Antibody Fv variants against a phage tail assembly protein

The target was a phage tail assembly protein from Eubacteriales.

Target sequence: MEKEKKVMESVETDIKQEWLKIKLKTPVEYQGIQVESLDMSGMETLTGRDLNAIYDLYANMGGSGIIMQEATLLFAQLIASKVTGFPLELFYAMKAGDSVKLKNRVYRFFFLEG

Starting Fv, numbered sequentially along each chain: VH: EVQLVESGGGLVKPGGSLRLSCAASGFSFGDYNMHWVRQTPEKRLEWVATIGPSGQYKYFPDSVKGRFTISRDNAKNSLYLQMNSLRAEDTAVYYCARSDYILDGKPIDGMDVWGQGTTVTVSS VL: DIVMTQTPLSLSVTPGQPASISCKSSQRLVGLLGYNFLNWYLQKPGQSPQLLIYYASNRFSGVPDRFSGSGSGTDFTLKISRVEAEDVGVYYCMQTFNVRYTFGGGTKVEIK

This is the structural model for those sequences.
Amino acid sequence: MEKEKKVMESVETDIKQEWLKIKLKTPVEYQGIQVESLDMSGMETLTGRDLNAIYDLYANMGGSGIIMQEATLLFAQLIASKVTGFPLELFYAMKAGDSVKLKNRVYRFFFLEG
Amino acid sequence: EVQLVESGGGLVKPGGSLRLSCAASGFSFGDYNMHWVRQTPEKRLEWVATIGPSGQYKYFPDSVKGRFTISRDNAKNSLYLQMNSLRAEDTAVYYCARSDYILDGKPIDGMDVWGQGTTVTVSS
Amino acid sequence: DIVMTQTPLSLSVTPGQPASISCKSSQRLVGLLGYNFLNWYLQKPGQSPQLLIYYASNRFSGVPDRFSGSGSGTDFTLKISRVEAEDVGVYYCMQTFNVRYTFGGGTKVEIK
């Protein structure tokens, strides 16, 4: 019973860590960087100050003032740049399918029941 | 109050090894890319290594690739450079530096904070 | 690797007079968003380098407005409108367009 619960909790933890690590269908190569996956786990440590900085940058780059900015691709790319340390232009080189996957994972993160 | 302090430099013979440390304070260390940059006796600056915020992405120039490794311990706010198979041309002052693309709501680029440096001398 | 070429190698300036330093890259440093990935650093005597300019023309926080950067593509310039004694040191350009960062050879600025 307790060992089964520990195994189930470990599996649930591994599944959560897995969806925060985004495997790219098509690895991206940008300026000598070969990226096969994105580790988005750093989103768990973002603060309100970090989000304010992202919102300001989003607006400065021509992002629309829509109510759910967190649902846009540009916002997701800014978050990814912040938490991975990669330059924004690496994310622009990603294939569209992988870019949508990134957008959806960032969206899910912000709209999980908190 | 934002500070980077290097240590571990010294005199070492060719083929030897040395481990440099960089202690960070005054900022959220785990949010930044970290770098090692060295300055030769001729005052030329040379990038040596980069590590991403979570330690998952590491980059080196060909001159040190396979000989140097970079690591970080975010719980201890510490950055490390392990230097193996040292050569005379590795003689330099080694700086650690941080960078990010966004700081306090503004786009930024470059290495905005540097340590004071630690001297590595490779000599027989 | 991207080669960064600075001229002049050294510069002696009368206090209060302007100074100009050139940095040329072996390839374009402009990204998809139009940013020029070029930094300028100053290393004062006995100190570590300090960031002056990023994105070719943006002054870093606390940098006096007598410092200005310009240029795009492959040709970049750092200007000091009126050189002061505290501006003495070695100036370096650096490209961040490629993760294999490269520096210019440096320009030493002295007061005569």

All structures and binding outcomes here were computed, and none was measured in an assay.

1. The first design changed heavy tyrosine 57 to valine in CDR-H2. The tyrosine had hydrogen-bonded to the backbone of target Ser37 and Asp39 and rested against Phe86. With valine, predicted binding came out weaker than for the starting design. No reliable pose emerged, but a short, branched, nonpolar side chain may have been ill suited to this partly polar spot.

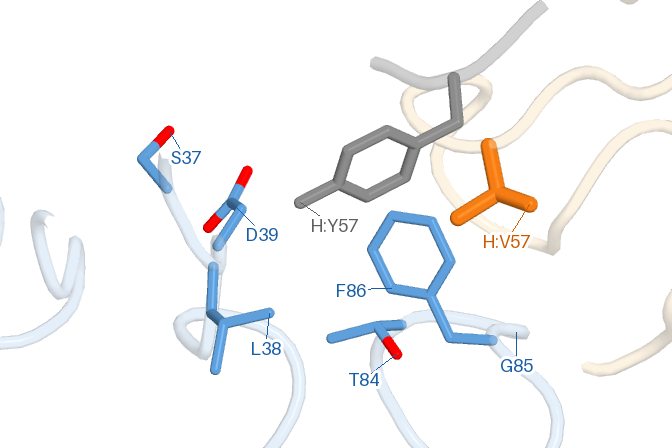
Heavy tyrosine 57 (gray) to valine (orange), with target residues including Ser37, Asp39 and Phe86 in blue. Here and below, any dashes link polar atoms that lie close in one sampled model; only those that persist from model to model count as bonds in the text.

2. This design changed heavy proline 53 to serine in CDR-H2, where the proline lay against target Thr84 and Gly85. The modelled affinity trailed that of the starting design. The serine could not be placed with confidence; losing the ring may have loosened the loop.

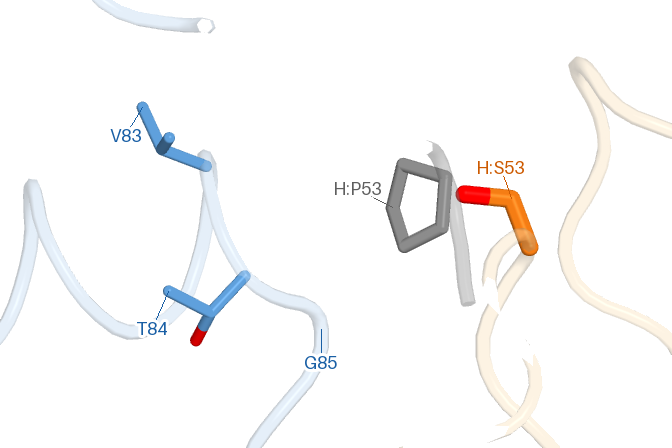
Heavy proline 53 to serine, beside target Val83, Thr84 and Gly85.

3. The replacement was light valine 99 to methionine, at a CDR-L3 position touching target Ile33. Introducing it left predicted affinity about unchanged, and valine stayed. Methionine reached only the same Ile33, while light Leu32 lost its packing against target Glu89 and light Asn98 its hydrogen bond to target Gln31.

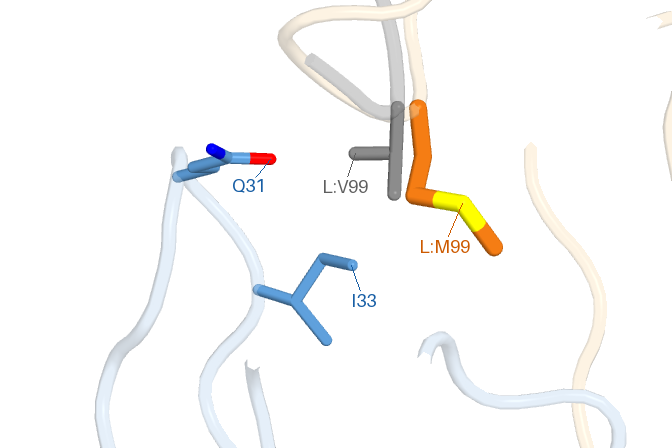
Light valine 99 to methionine, near target Gln31 and Ile33.

4. This design changed heavy aspartate 31 to lysine in CDR-H1. The aspartate had sat close to target Asp50. In predicted binding, the variant far outperformed the starting design and became the best design so far. Heavy Lys31 formed a salt bridge with target Asp50 and hydrogen-bonded to the backbone of Thr45. Turning charge repulsion into attraction probably drove the gain. Elsewhere, heavy Gly105 gained a hydrogen bond to target Asn60, and light Val99 replaced light Asn98 in bonding to the target Gln31 backbone.

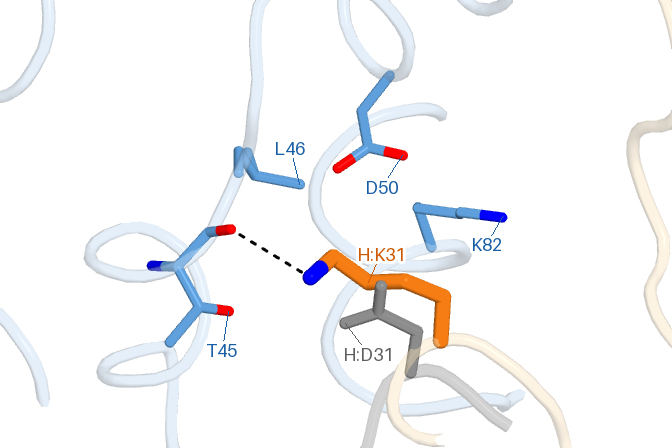
Heavy aspartate 31 to lysine, with target Thr45, Asp50 and Lys82.

5. Next came light leucine 32 to valine in CDR-L1. The leucine touched target Tyr30, and its backbone hydrogen-bonded to target Glu89. Carrying valine, the binder was expected to attach less firmly than the best design so far. The backbone bond survived, but the side chain met target Tyr92 instead, perhaps being too short to reach Tyr30.

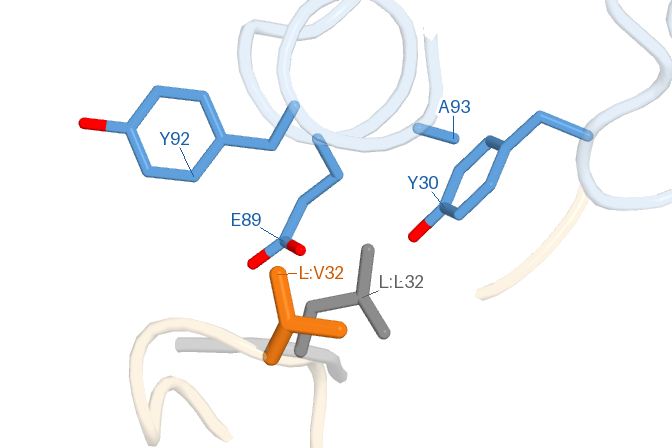
Light leucine 32 to valine, among target Tyr30, Glu89 and Tyr92.

6. This design changed heavy tyrosine 59 to tryptophan, at a CDR-H2 position contacting target Ile33 and Phe86. The replacement impaired modelled binding. Tryptophan kept both partners, but light Leu32 shifted from target Tyr30 to Tyr92, and light Leu33 lost its hold on target Glu89. The larger ring may have nudged the light chain, at a cost that a new bond from light Asn98 to target Gln31 did not repay.

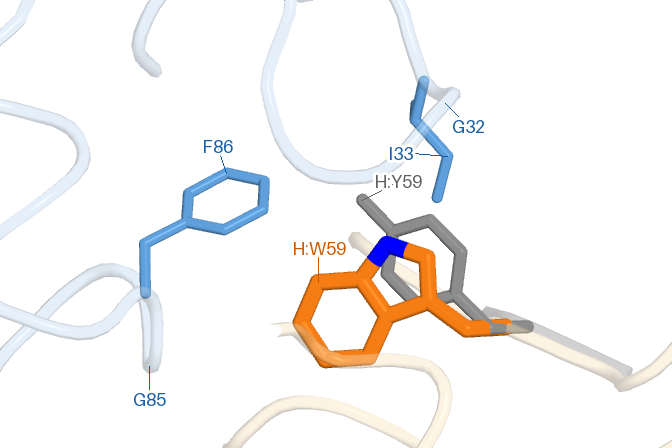
Heavy tyrosine 59 to tryptophan, beside target Ile33 and Phe86.

7. The replacement was heavy tyrosine 57 to aspartate. In the best design so far, this tyrosine rested on target Thr84 and Phe86. With aspartate, predicted binding came out stronger, and it was carried forward alongside heavy Lys31. Aspartate kept only the Phe86 contact, and heavy Gln56 lost touch with target Asp39, so the contacts did not explain the gain. Given the earlier valine result, polarity or shape may have mattered more than size.

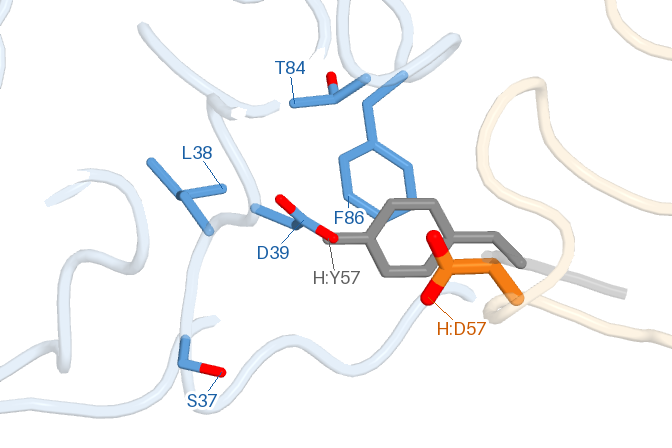
Heavy tyrosine 57 to aspartate, near target Asp39, Thr84 and Phe86.

8. This design changed heavy isoleucine 102 to arginine in CDR-H3, where the isoleucine leaned on target Leu57. The computed affinity fell far behind that of the best design so far. There was no dependable pose, but a long, charged side chain probably suited the nonpolar contact poorly, especially with target Lys82 nearby.

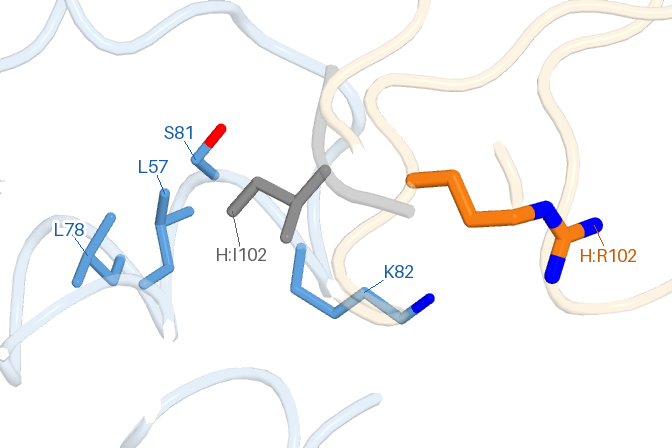
Heavy isoleucine 102 to arginine, with target Leu57, Leu78 and Lys82.

9. Next came heavy proline 53 to glutamine, at the contact with target Thr84 and Gly85. Introducing it sharply decreased predicted affinity. The bound arrangement was uncertain; like serine, glutamine may have lacked the backbone restraint that proline supplied.

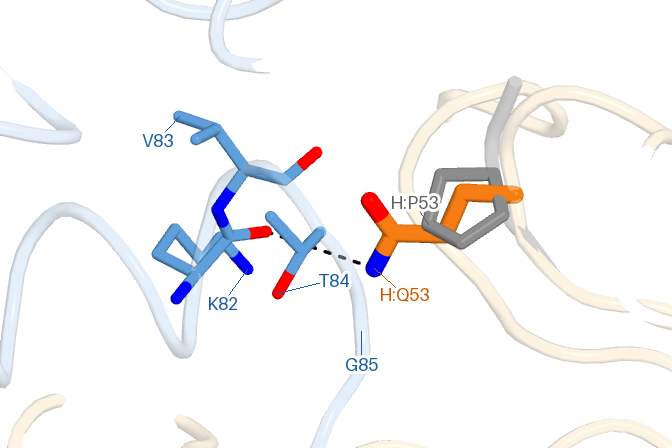
Heavy proline 53 to glutamine, beside target Lys82 through Gly85.

10. This design changed heavy tyrosine 101 to phenylalanine in CDR-H3. The tyrosine lay across target Gly85, Phe86 and Pro87. Against the best design so far, the variant underperformed by a wide margin in predicted binding. Phenylalanine kept the same partners, and light Phe97 even gained a backbone hydrogen bond to target Gln31. The hydroxyl seemed to matter, but the contacts did not show why.

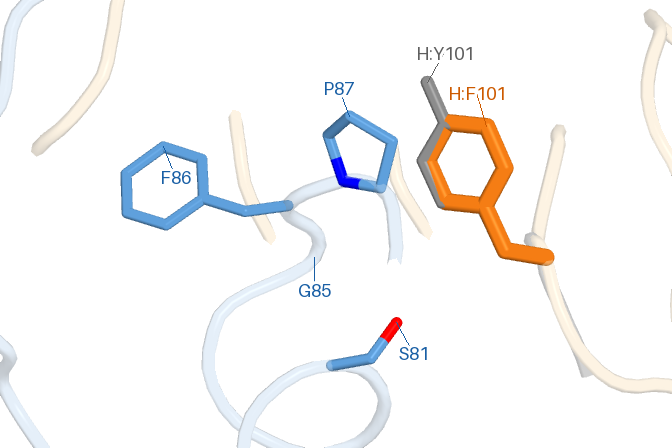
Heavy tyrosine 101 to phenylalanine, with target Ser81, Gly85, Phe86 and Pro87.

11. The replacement was heavy proline 53 to leucine, again facing target Thr84 and Gly85. Carrying leucine, the binder was expected to attach much less firmly. Leucine still touched both residues, suggesting that nonpolar contact could not substitute for proline's effect on loop shape.

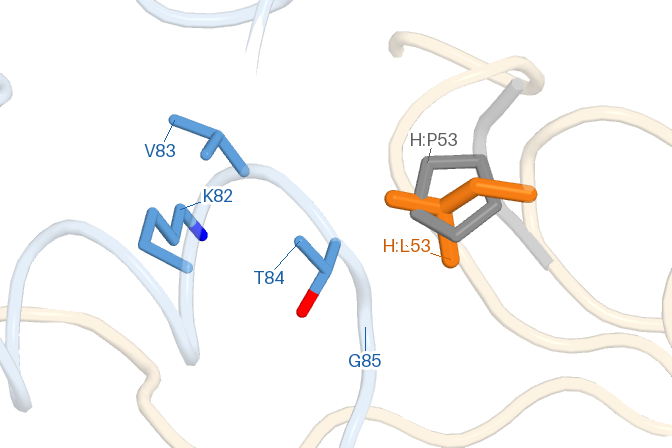
Heavy proline 53 to leucine, near target Thr84 and Gly85.

12. This design changed light glycine 31 to asparagine in CDR-L1, where the glycine only grazed target Tyr30 and Glu89. The replacement severely impaired modelled binding, and no trustworthy pose was obtained. The position may have lacked room for a side chain, or needed backbone angles that glycine adopts most easily.

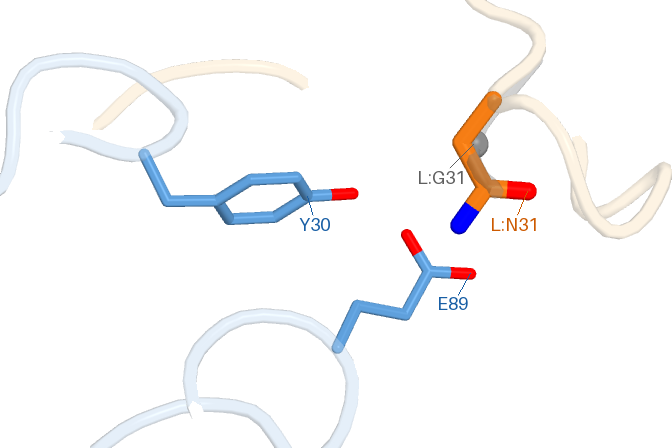
Light glycine 31 to asparagine, laid onto the earlier design's pose beside target Tyr30 and Glu89.

13. Next came heavy proline 53 to histidine, where the proline met target Thr84 and Gly85. With histidine, predicted binding came out far weaker than for the best design so far. Histidine kept both contacts and added a hydrogen bond to the target Val83 backbone. The contacts thus left the loss unexplained, again suggesting a structural role for proline.

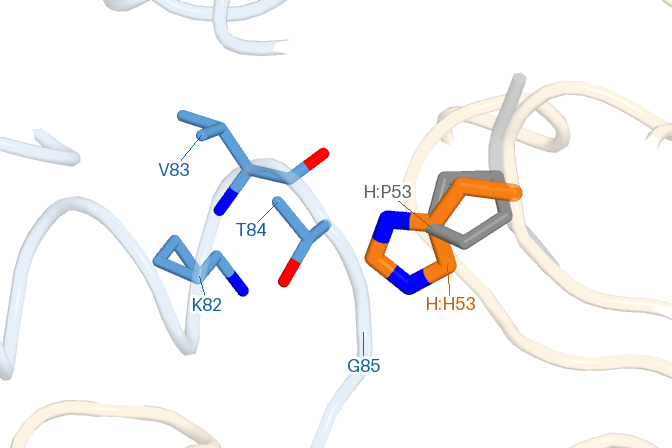
Heavy proline 53 to histidine, with target Val83, Thr84 and Gly85.

14. This design changed heavy glycine 52 to leucine in CDR-H2. The glycine had made no lasting contact with the target. The predicted affinity exceeded that of the best design so far, and leucine was carried forward with heavy Lys31 and Asp57. It settled against target Gly85 and Phe86, while heavy Tyr101 gave up its Gly85 contact. Covering more of this nonpolar patch was the likely benefit.

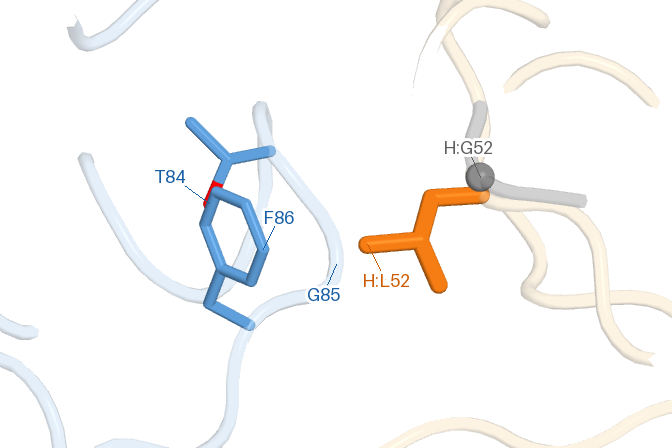
Heavy glycine 52 to leucine, beside target Thr84, Gly85 and Phe86.

15. The replacement was heavy lysine 106 to serine in CDR-H3, where the lysine just brushed target Leu57 and Asn60. Introducing it greatly decreased computed affinity. Serine made no consistent target contact, and light Asn98 lost a hydrogen bond to the target Gln31 backbone. These small changes hardly accounted for the drop, although the lysine's charge may have complemented the acidic target surface.

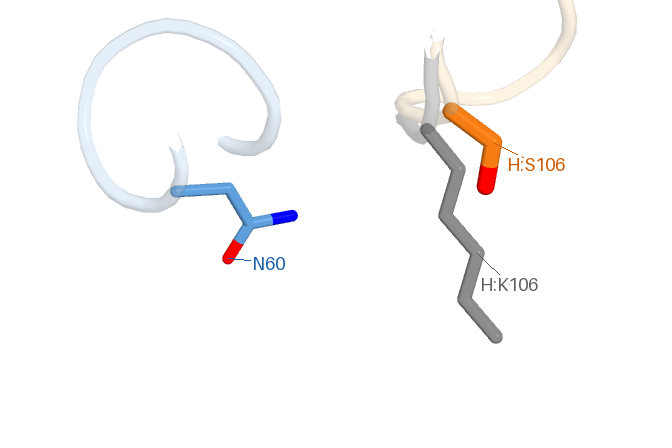
Heavy lysine 106 to serine, near target Asn60.

16. This design changed light leucine 32 to phenylalanine. The leucine contacted target Tyr30 and Glu89, with a backbone hydrogen bond to the latter. In predicted binding, the variant roughly matched the best design so far, and leucine stayed. Phenylalanine kept those interactions and also reached target Tyr92 and Ala93. Together with the valine result, this suggested that reaching Tyr30 mattered more than adding surface.

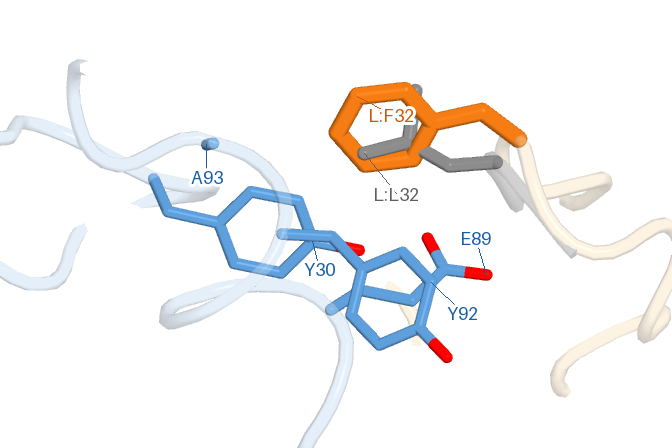
Light leucine 32 to phenylalanine, among target Tyr30, Glu89, Tyr92 and Ala93.

17. Next came heavy leucine 52 to histidine, where the leucine covered target Gly85 and Phe86. Carrying histidine, the binder was expected to attach less firmly, and leucine was retained. Histidine kept both contacts and hydrogen-bonded to the target Thr84 backbone, but burying a polar ring may have cost more than that bond returned.

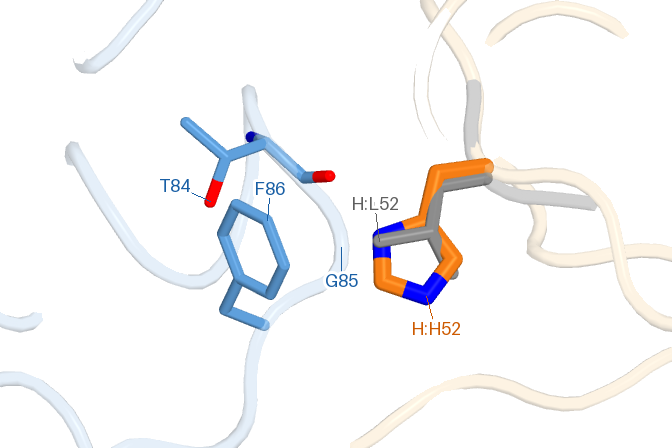
Heavy leucine 52 to histidine, with target Thr84, Gly85 and Phe86.

The best design overall was design 14, which combined heavy aspartate 31 to lysine, heavy glycine 52 to leucine and heavy tyrosine 57 to aspartate. Its predicted binding was far stronger than that of the start, and its interface was modelled with confidence.

Final sequence: VH: EVQLVESGGGLVKPGGSLRLSCAASGFSFGKYNMHWVRQTPEKRLEWVATILPSGQDKYFPDSVKGRFTISRDNAKNSLYLQMNSLRAEDTAVYYCARSDYILDGKPIDGMDVWGQGTTVTVSS VL: DIVMTQTPLSLSVTPGQPASISCKSSQRLVGLLGYNFLNWYLQKPGQSPQLLIYYASNRFSGVPDRFSGSGSGTDFTLKISRVEAEDVGVYYCMQTFNVRYTFGGGTKVEIK

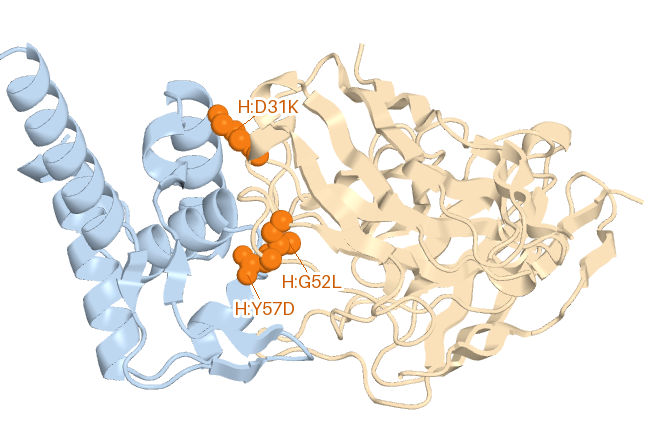
The whole final complex, with the target pale blue, the binder pale orange and the side chains that differ from the start as orange spheres.

On the heavy chain, the predictions favored a positive charge at position 31, facing target Asp50, and close cover of target Thr84 through Pro87. That cover came from a nonpolar leucine at heavy 52, proline at heavy 53 and tyrosine at heavy 101, with aspartate preferred over tyrosine at heavy 57. They also favored keeping heavy Ile102 against target Leu57 and lysine at heavy 106. Heavy Asn33 hydrogen-bonded to target Gly85 and heavy Asp100 formed a salt bridge with target Lys82, though neither was varied. On the light chain, they favored glycine at 31 and a nonpolar side chain at 32 long enough to reach target Tyr30.

The predictions argued against every tested replacement of heavy Pro53, and against histidine at heavy 52, valine at heavy 57, tryptophan at heavy 59, phenylalanine at heavy 101 and arginine at heavy 102. Extra bulk at light 32 or 99 brought no clear benefit. Scant contact did not make a residue safe to replace, as light Gly31 and heavy Lys106 showed.